# Redesigning a nanobody against YbeY

A helix-borne phenylalanine stands out at our site on the endoribonuclease YbeY from Alphaproteobacteria, beside strands rich in acidic residues. Our binder is a nanobody. All structures and binding outcomes here are computed, not measured.

Target: MIEIEVEDEAWRAIGAVEAVVERAAQAALGTVEGDIVVLLTDDAAVAEINGRFRDKDRPTNVLSFPAPDSARPHLGDLILASGVCAVEAAAQGKALADHLTHLTVHGVLHLLGRDHEDDAEAEAMEAEERTILAALGVADPYALEPD

Starting binder: QVQLVESGGGLVQAGGSLRLSCAASGRTISSYTMGWFRQAQGKEREFVATIGRSNSATYYTNSVKGRFTISRDDATNTVYLQMNSLKPEDTAIYYCAATRRRPGIYLYRPEKYDYWGQGTQVTVSS

The predicted pose of the binder on its target:
Amino acid sequence: MIEIEVEDEAWRAIGAVEAVVERAAQAALGTVEGDIVVLLTDDAAVAEINGRFRDKDRPTNVLSFPAPDSARPHLGDLILASGVCAVEAAAQGKALADHLTHLTVHGVLHLLGRDHEDDAEAEAMEAEERTILAALGVADPYALEPD
Amino acid sequence: QVQLVESGGGLVQAGGSLRLSCAASGRTISSYTMGWFRQAQGKEREFVATIGRSNSATYYTNSVKGRFTISRDDATNTVYLQMNSLKPEDTAIYYCAATRRRPGIYLYRPEKYDYWGQGTQVTVSS
């Protein structure tokens, strides 16, 4: 089950934003069953959560908090920052909904145990993301920009 | 309506342990997510830990992770906070809280909880 909490009105610029997140999360889950909470919030809240639950990692567009196996069916939490995501989408010339779709897929793969700590892991995770996004009709976020 | 009463607080030396209890009445806690918060003198109420319903997800604020353990016993309608390796910084009034919301990291916010206890004082001397 994908539970979505919208805390920042800026996310309402995306029509049916909960449906966008749910579709992306389900696609990344595939056949895996479980519960995910997605928090669509602002940059200040992401920074606060990052400091409270981690050792003040760098600011990021999405935080993933995997749940331990003992918490099943709960798989974990995703937290997305509206300001960072909007700036990134604009800089990349992408619709915010497509960027949100990508970040949601990315976050769910982290909840499932994928990582990008080294180049091999990063390439494997990116390949998985491209496959999922293609099925959703979202352009490859890792493609070279056309001229 | 759920009523919550904390107990088990007191004075303890640094490095010691305490176990807080939160007895619930009025309704069973089996359908509730339960949390512990604390408030030090002159500070805002802060999140300590939360535990979900069955197949419980647990979340801890970073400063207590590895030292504190939240648990629940639905048969006795009680939630516990085992506090080990206590530090003077842990000195606060500890509050038990309940919500019908599903477990999630967003529950670090006190406004997400509908029911609160009156608190129990924990004092850690150096």

Numbering is sequential along each chain, not by an antibody scheme. Mutations are always in the binder, and each design is compared with its parent sequence, the best so far.

## 1. N55S, S56G, P103D

Problem: In CDR2, N55 has no stable partner and S56 grazes target S70 and A71. In CDR3, P103 brushes target V37 and H74. Can you tell whether N55S, S56G and P103D damage the interface?

Solution: Yes, predicted binding suffers greatly, with no reliable pose. Aspartate may sit poorly near this acidic surface.

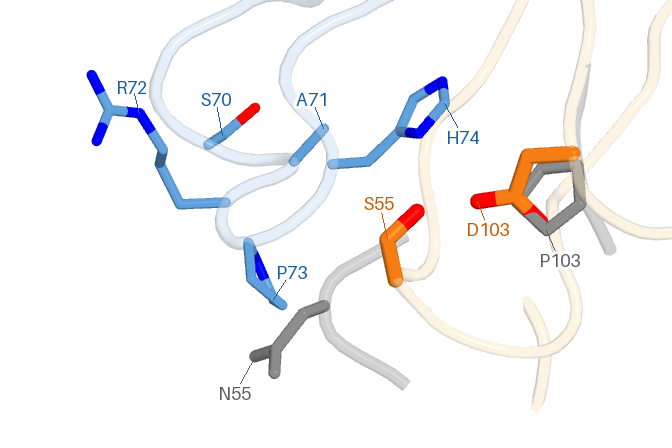
N55S and P103D near target S70, A71 and H74, with old side chains gray, new ones orange and target residues blue. Dashes in these pictures mark polar contacts in a single prediction; the discussion ignores those that don't recur across predictions.

## 2. N55S, L107G, R109N

Problem: N55 and L107 lack stable partners, while R109 forms a salt bridge with target E7. Is the N55S, L107G, R109N variant a worse binder?

Solution: Yes, it is predicted to be far worse and docks unconvincingly. Asparagine cannot keep the bridge, and glycine may loosen CDR3.

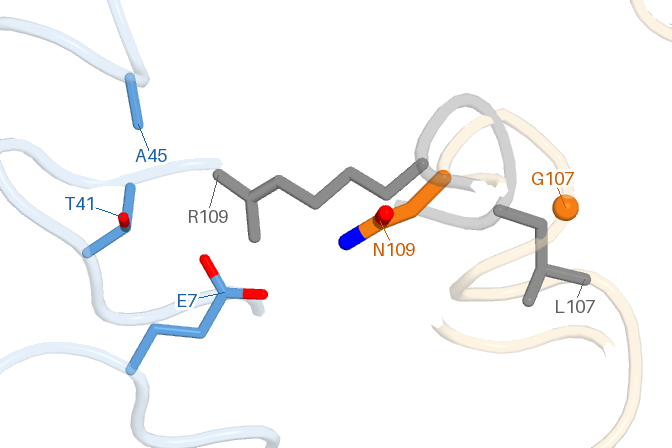
R109N and L107G, overlaid on the parent's pose near target E7.

## 3. S56N, G104P, I105Y

Problem: S56 skims target S70 and A71, and G104 skims target D77. I105 nestles against target F53, F65, D77 and I79, its backbone hydrogen-bonding to D77. Do S56N, G104P and I105Y raise, lower or preserve binding?

Solution: They sharply lower predicted binding, leaving the pose uncertain. Tyrosine may crowd the hydrophobic patch, or proline may distort the loop.

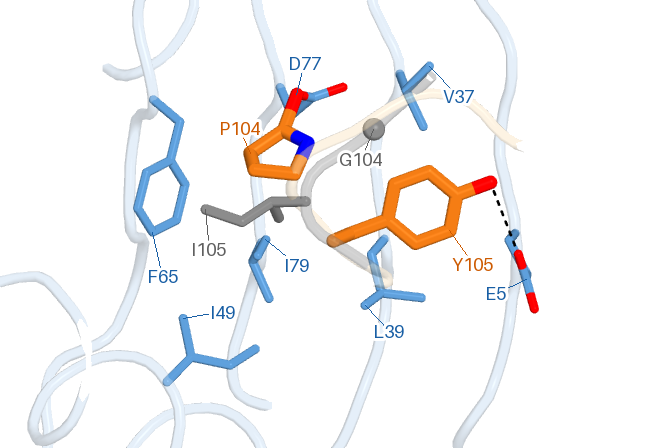
I105Y and G104P near target F65, D77 and I79.

## 4. Y106R, Y108L, K112R

Problem: Y106 lies against target E5, V37 and L39. Y108 covers target E48, I49, R52 and F53, hydrogen-bonding to E48. K112 pairs with target E7. Would Y106R, Y108L and K112R damage the interface?

Solution: Yes, modelled binding falls steeply, and no clear pose emerges. Leucine lacks the ring and hydroxyl of Y108, a plausible cause.

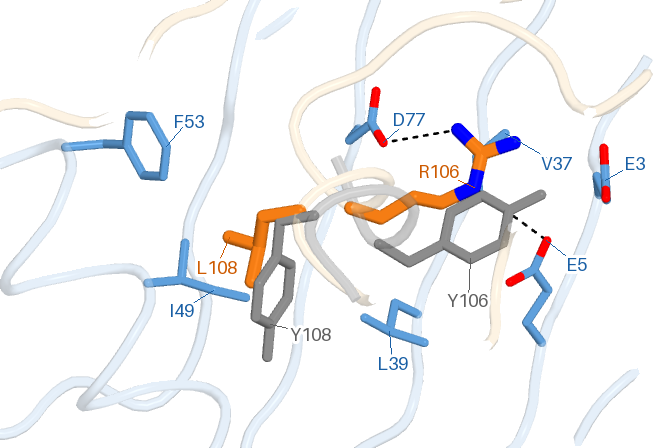
Y106R and Y108L near target E5, I49 and F53.

## 5. S56G, R102L, Y106R

Problem: S56 grazes target S70 and A71. R102 touches target M1 and bridges to E3 and D35, while Y106 rests on target E5, V37 and L39. Is the S56G, R102L, Y106R variant worse?

Solution: No, it is predicted to be far better and becomes the parent sequence. L102 lies across target M1, E3, D35 and V37, with a backbone hydrogen bond to E3. R106 keeps the tyrosine's neighbors and adds salt bridges to target E3 and E5. G56 remains peripheral, and binder Y59 loses target D77.

Moving the charge along CDR3 may satisfy the acids while letting leucine cover the strands. S56G and Y106R also appear in designs 1 and 4, respectively, so their companions matter.

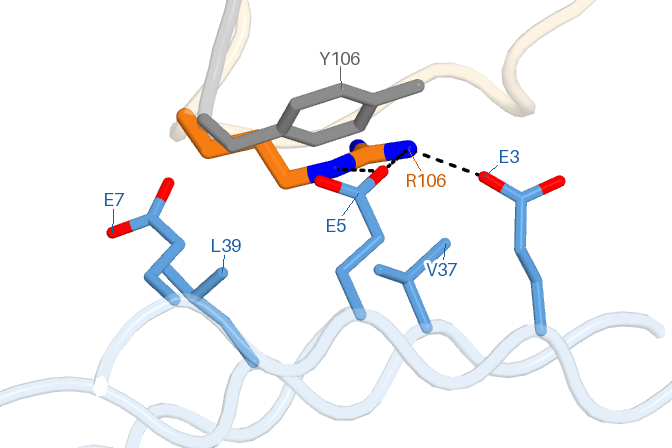
Y106R beside target E3, E5, V37 and L39.

## 6. L102R, R106F, R109E

Problem: L102 covers target M1, E3, D35 and V37. R106 bridges to target E3 and E5, and R109 to E7. Do L102R, R106F and R109E raise, lower or preserve binding?

Solution: They lower predicted binding greatly, without a dependable pose. Phenylalanine cannot form salt bridges, and E109 probably repels target E7.

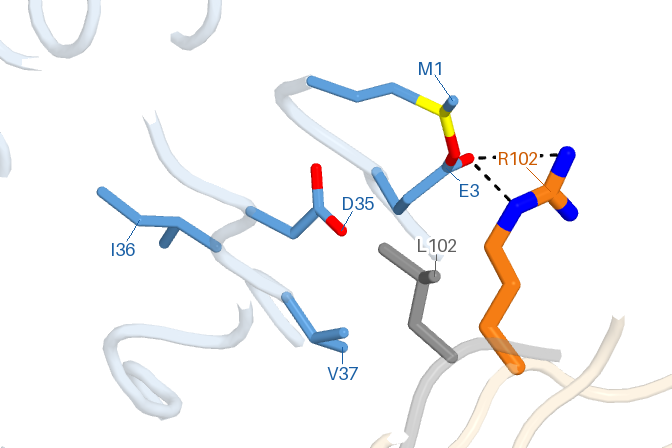
L102R near target M1, E3, D35 and V37.

## 7. P103Y, G104S, E111G

Problem: P103 now rests against target H74, G104 brushes target D77, and E111 has no stable partner. Can you tell whether P103Y, G104S and E111G damage the interface?

Solution: No, they improve predicted binding, and all three enter the parent sequence. Y103 keeps the contact with target H74, while S104 meets target V37 and hydrogen-bonds to D77. Binder Y59 trades target H74 for F53. G111 has no lasting contact, but removing an acid may help near this negative surface. No mutation can take sole credit.

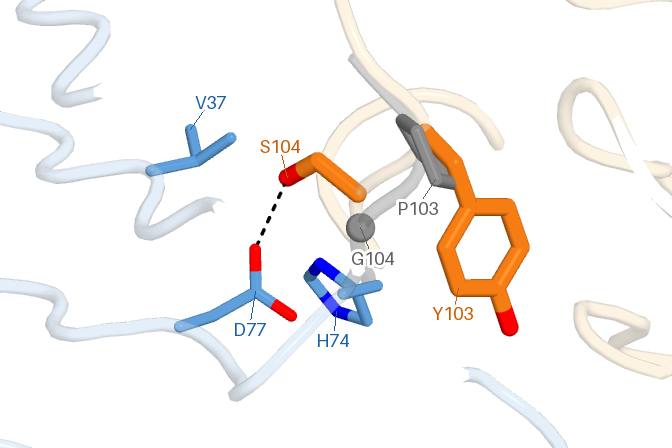
P103Y and G104S beside target V37, H74 and D77.

## 8. I105G, R106N, K112H

Problem: I105 sits against target F53, F65 and D77. R106 pairs with target E3 and E5, and K112 now with E5 and E7. Is the I105G, R106N, K112H variant worse?

Solution: Yes, it is computed to be far worse, with no trustworthy placement. It probably sacrifices both hydrophobic packing and charge pairing.

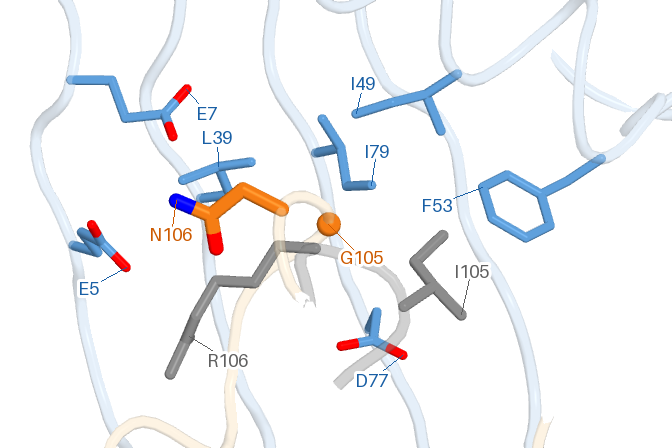
I105G and R106N, overlaid on the parent's pose near target E5, F53 and D77.

## 9. L102R, Y103L, R109K

Problem: L102 spans target M1, E3, D35 and V37, Y103 leans on target H74, and R109 bridges to target E7. Do L102R, Y103L and R109K raise, lower or preserve binding?

Solution: They lower predicted binding substantially. L103 and K109 keep their partners. R102 touches target M1 and bridges to D35 but loses V37 and the backbone bond to E3, which may outweigh hydrogen bonds gained in CDR2.

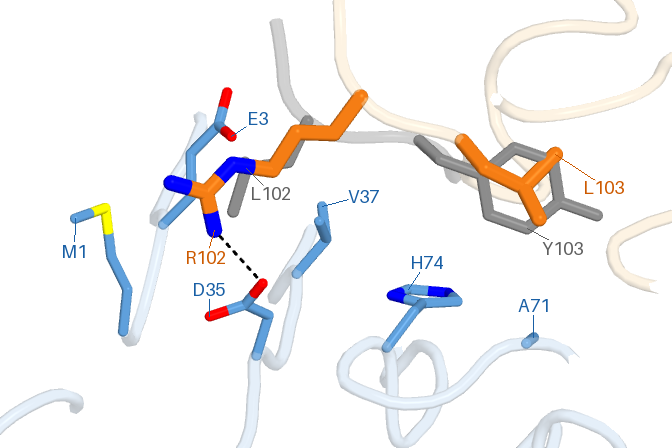
L102R and Y103L near target M1, D35, V37 and H74.

## 10. I105V, R106E, K112S

Problem: I105 contacts target F53, F65 and D77, while R106 and K112 pair with the target's glutamates. Would I105V, R106E and K112S damage the interface?

Solution: Yes, predicted binding drops heavily and the pose is unresolved. Valine is a modest trim, so the likelier causes are the lost lysine and an acid facing target E3 and E5.

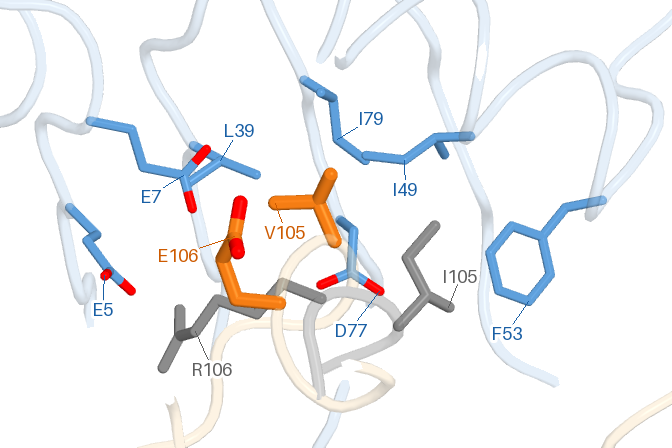
I105V and R106E, overlaid on the parent's pose near target E5, F53 and D77.

## 11. G56L, L102W, Y103D

Problem: G56 skims target S70 and A71, L102 lies on the target's strands, and Y103 meets target H74. Is the G56L, L102W, Y103D variant worse?

Solution: Yes, it is predicted to be far worse and finds no convincing fit. Tryptophan may be too bulky, and aspartate at 103 again brings negative charge toward an acidic site.

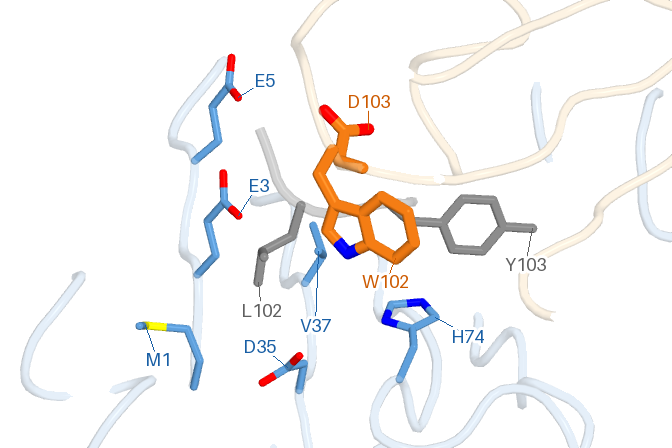
L102W and Y103D near target E3, D35, V37 and H74.

## 12. R53L, Y59D, R101N

Problem: In CDR2, the binder's R53 bridges to target D35, and Y59 rests against target F53. R101 pairs with target E5. Do R53L, Y59D and R101N raise, lower or preserve binding?

Solution: They greatly lower modelled binding, leaving no credible pose. Lost salt bridges and an acid beside the target's phenylalanine could all contribute.

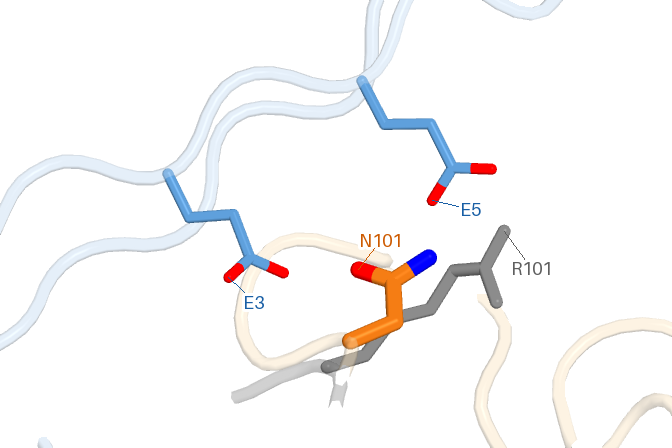
R101N, overlaid on the parent's pose near target E3 and E5.

## 13. R100E, L102R, Y103G

Problem: R100 has no stable partner, L102 covers target M1, E3, D35 and V37, and Y103 touches target H74. Can you tell whether R100E, L102R and Y103G damage the interface?

Solution: Yes, predicted binding suffers badly. R102 bridges to target E3 and D35 but again lacks V37 and the backbone bond. G103 only grazes target V37 and H74, and E100 has no lasting contact. The new bridges apparently cannot offset lost packing and added acidity.

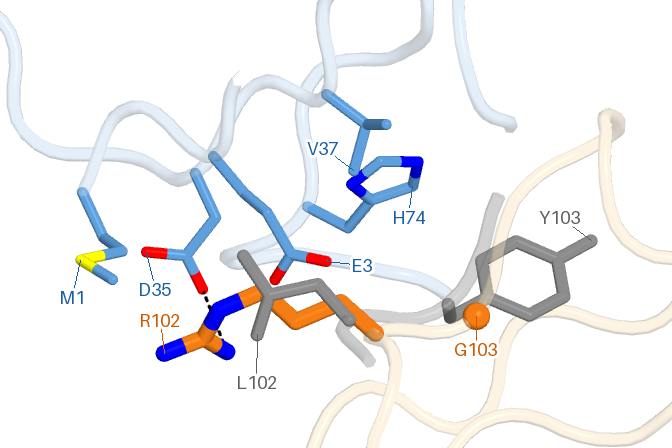
L102R and Y103G near target E3, D35, V37 and H74.

## 14. G56S, R101Q, S104N

Problem: G56 brushes target S70 and A71, R101 bridges to target E5, and S104 touches target V37 and hydrogen-bonds to D77. Is the G56S, R101Q, S104N variant worse?

Solution: Yes, it is predicted to be much worse, and its placement is uncertain. Glutamine drops the charge, and asparagine may be too large for serine's spot.

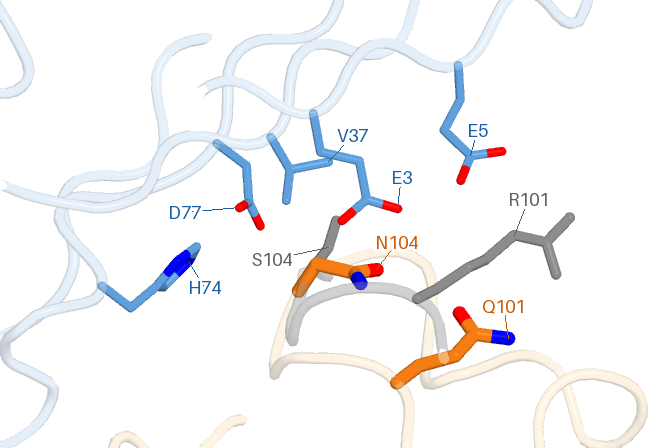
S104N and R101Q near target E5, V37 and D77.

## 15. G56L, Y59M, R109H

Problem: G56 grazes target S70 and A71, Y59 meets target F53, and R109 pairs with target E7. Do G56L, Y59M and R109H raise, lower or preserve binding?

Solution: They lower predicted binding. L56 stays peripheral and M59 keeps target F53, but H109 loses E7. Binder R106 shifts from target E3 and E5 to E7 and E48, and S104 loses its hydrogen bond. Histidine's weak charge may prompt this rearrangement.

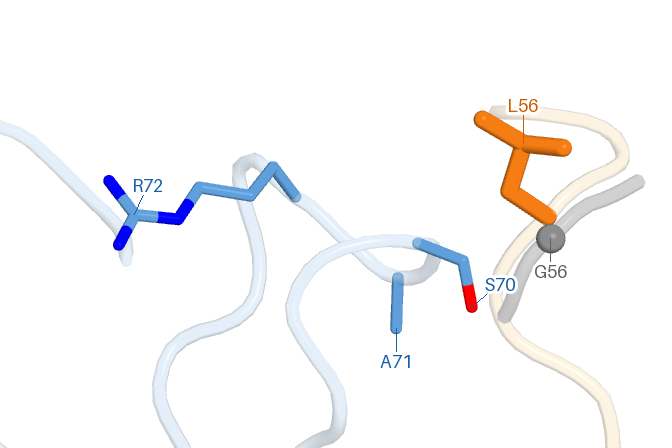
G56L near target S70, A71 and R72.

## What YbeY wants from a binder

Design 7 is the best overall, with a confidently modelled interface and far better predicted binding than the start. It carries S56G, R102L, P103Y, G104S, Y106R and E111G.

Final binder: QVQLVESGGGLVQAGGSLRLSCAASGRTISSYTMGWFRQAQGKEREFVATIGRSNGATYYTNSVKGRFTISRDDATNTVYLQMNSLKPEDTAIYYCAATRRLYSIRLYRPGKYDYWGQGTQVTVSS

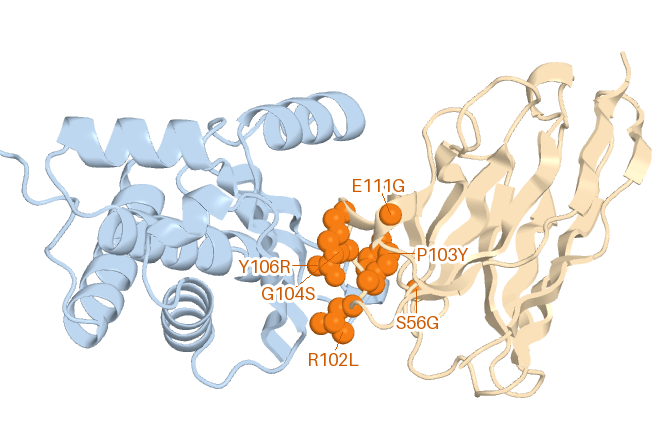
The final complex, with the target pale blue, the binder pale orange and mutated side chains as orange spheres.

No mutation is tested alone, so these preferences are inferences. The predictions favor positive side chains at binder positions 53, 101, 106, 109 and 112, facing target E3, E5, E7 and D35. Position 102 appears to prefer leucine, which reaches target V37. Binder Y59, I105 and Y108 surround target F53, Y103 rests against target H74, and a small hydroxyl at 104 suits target D77.

The predictions argue against adding acids to CDR3, removing its salt bridges to target E5 and E7, putting arginine or tryptophan at 102, or reshaping I105 and Y108.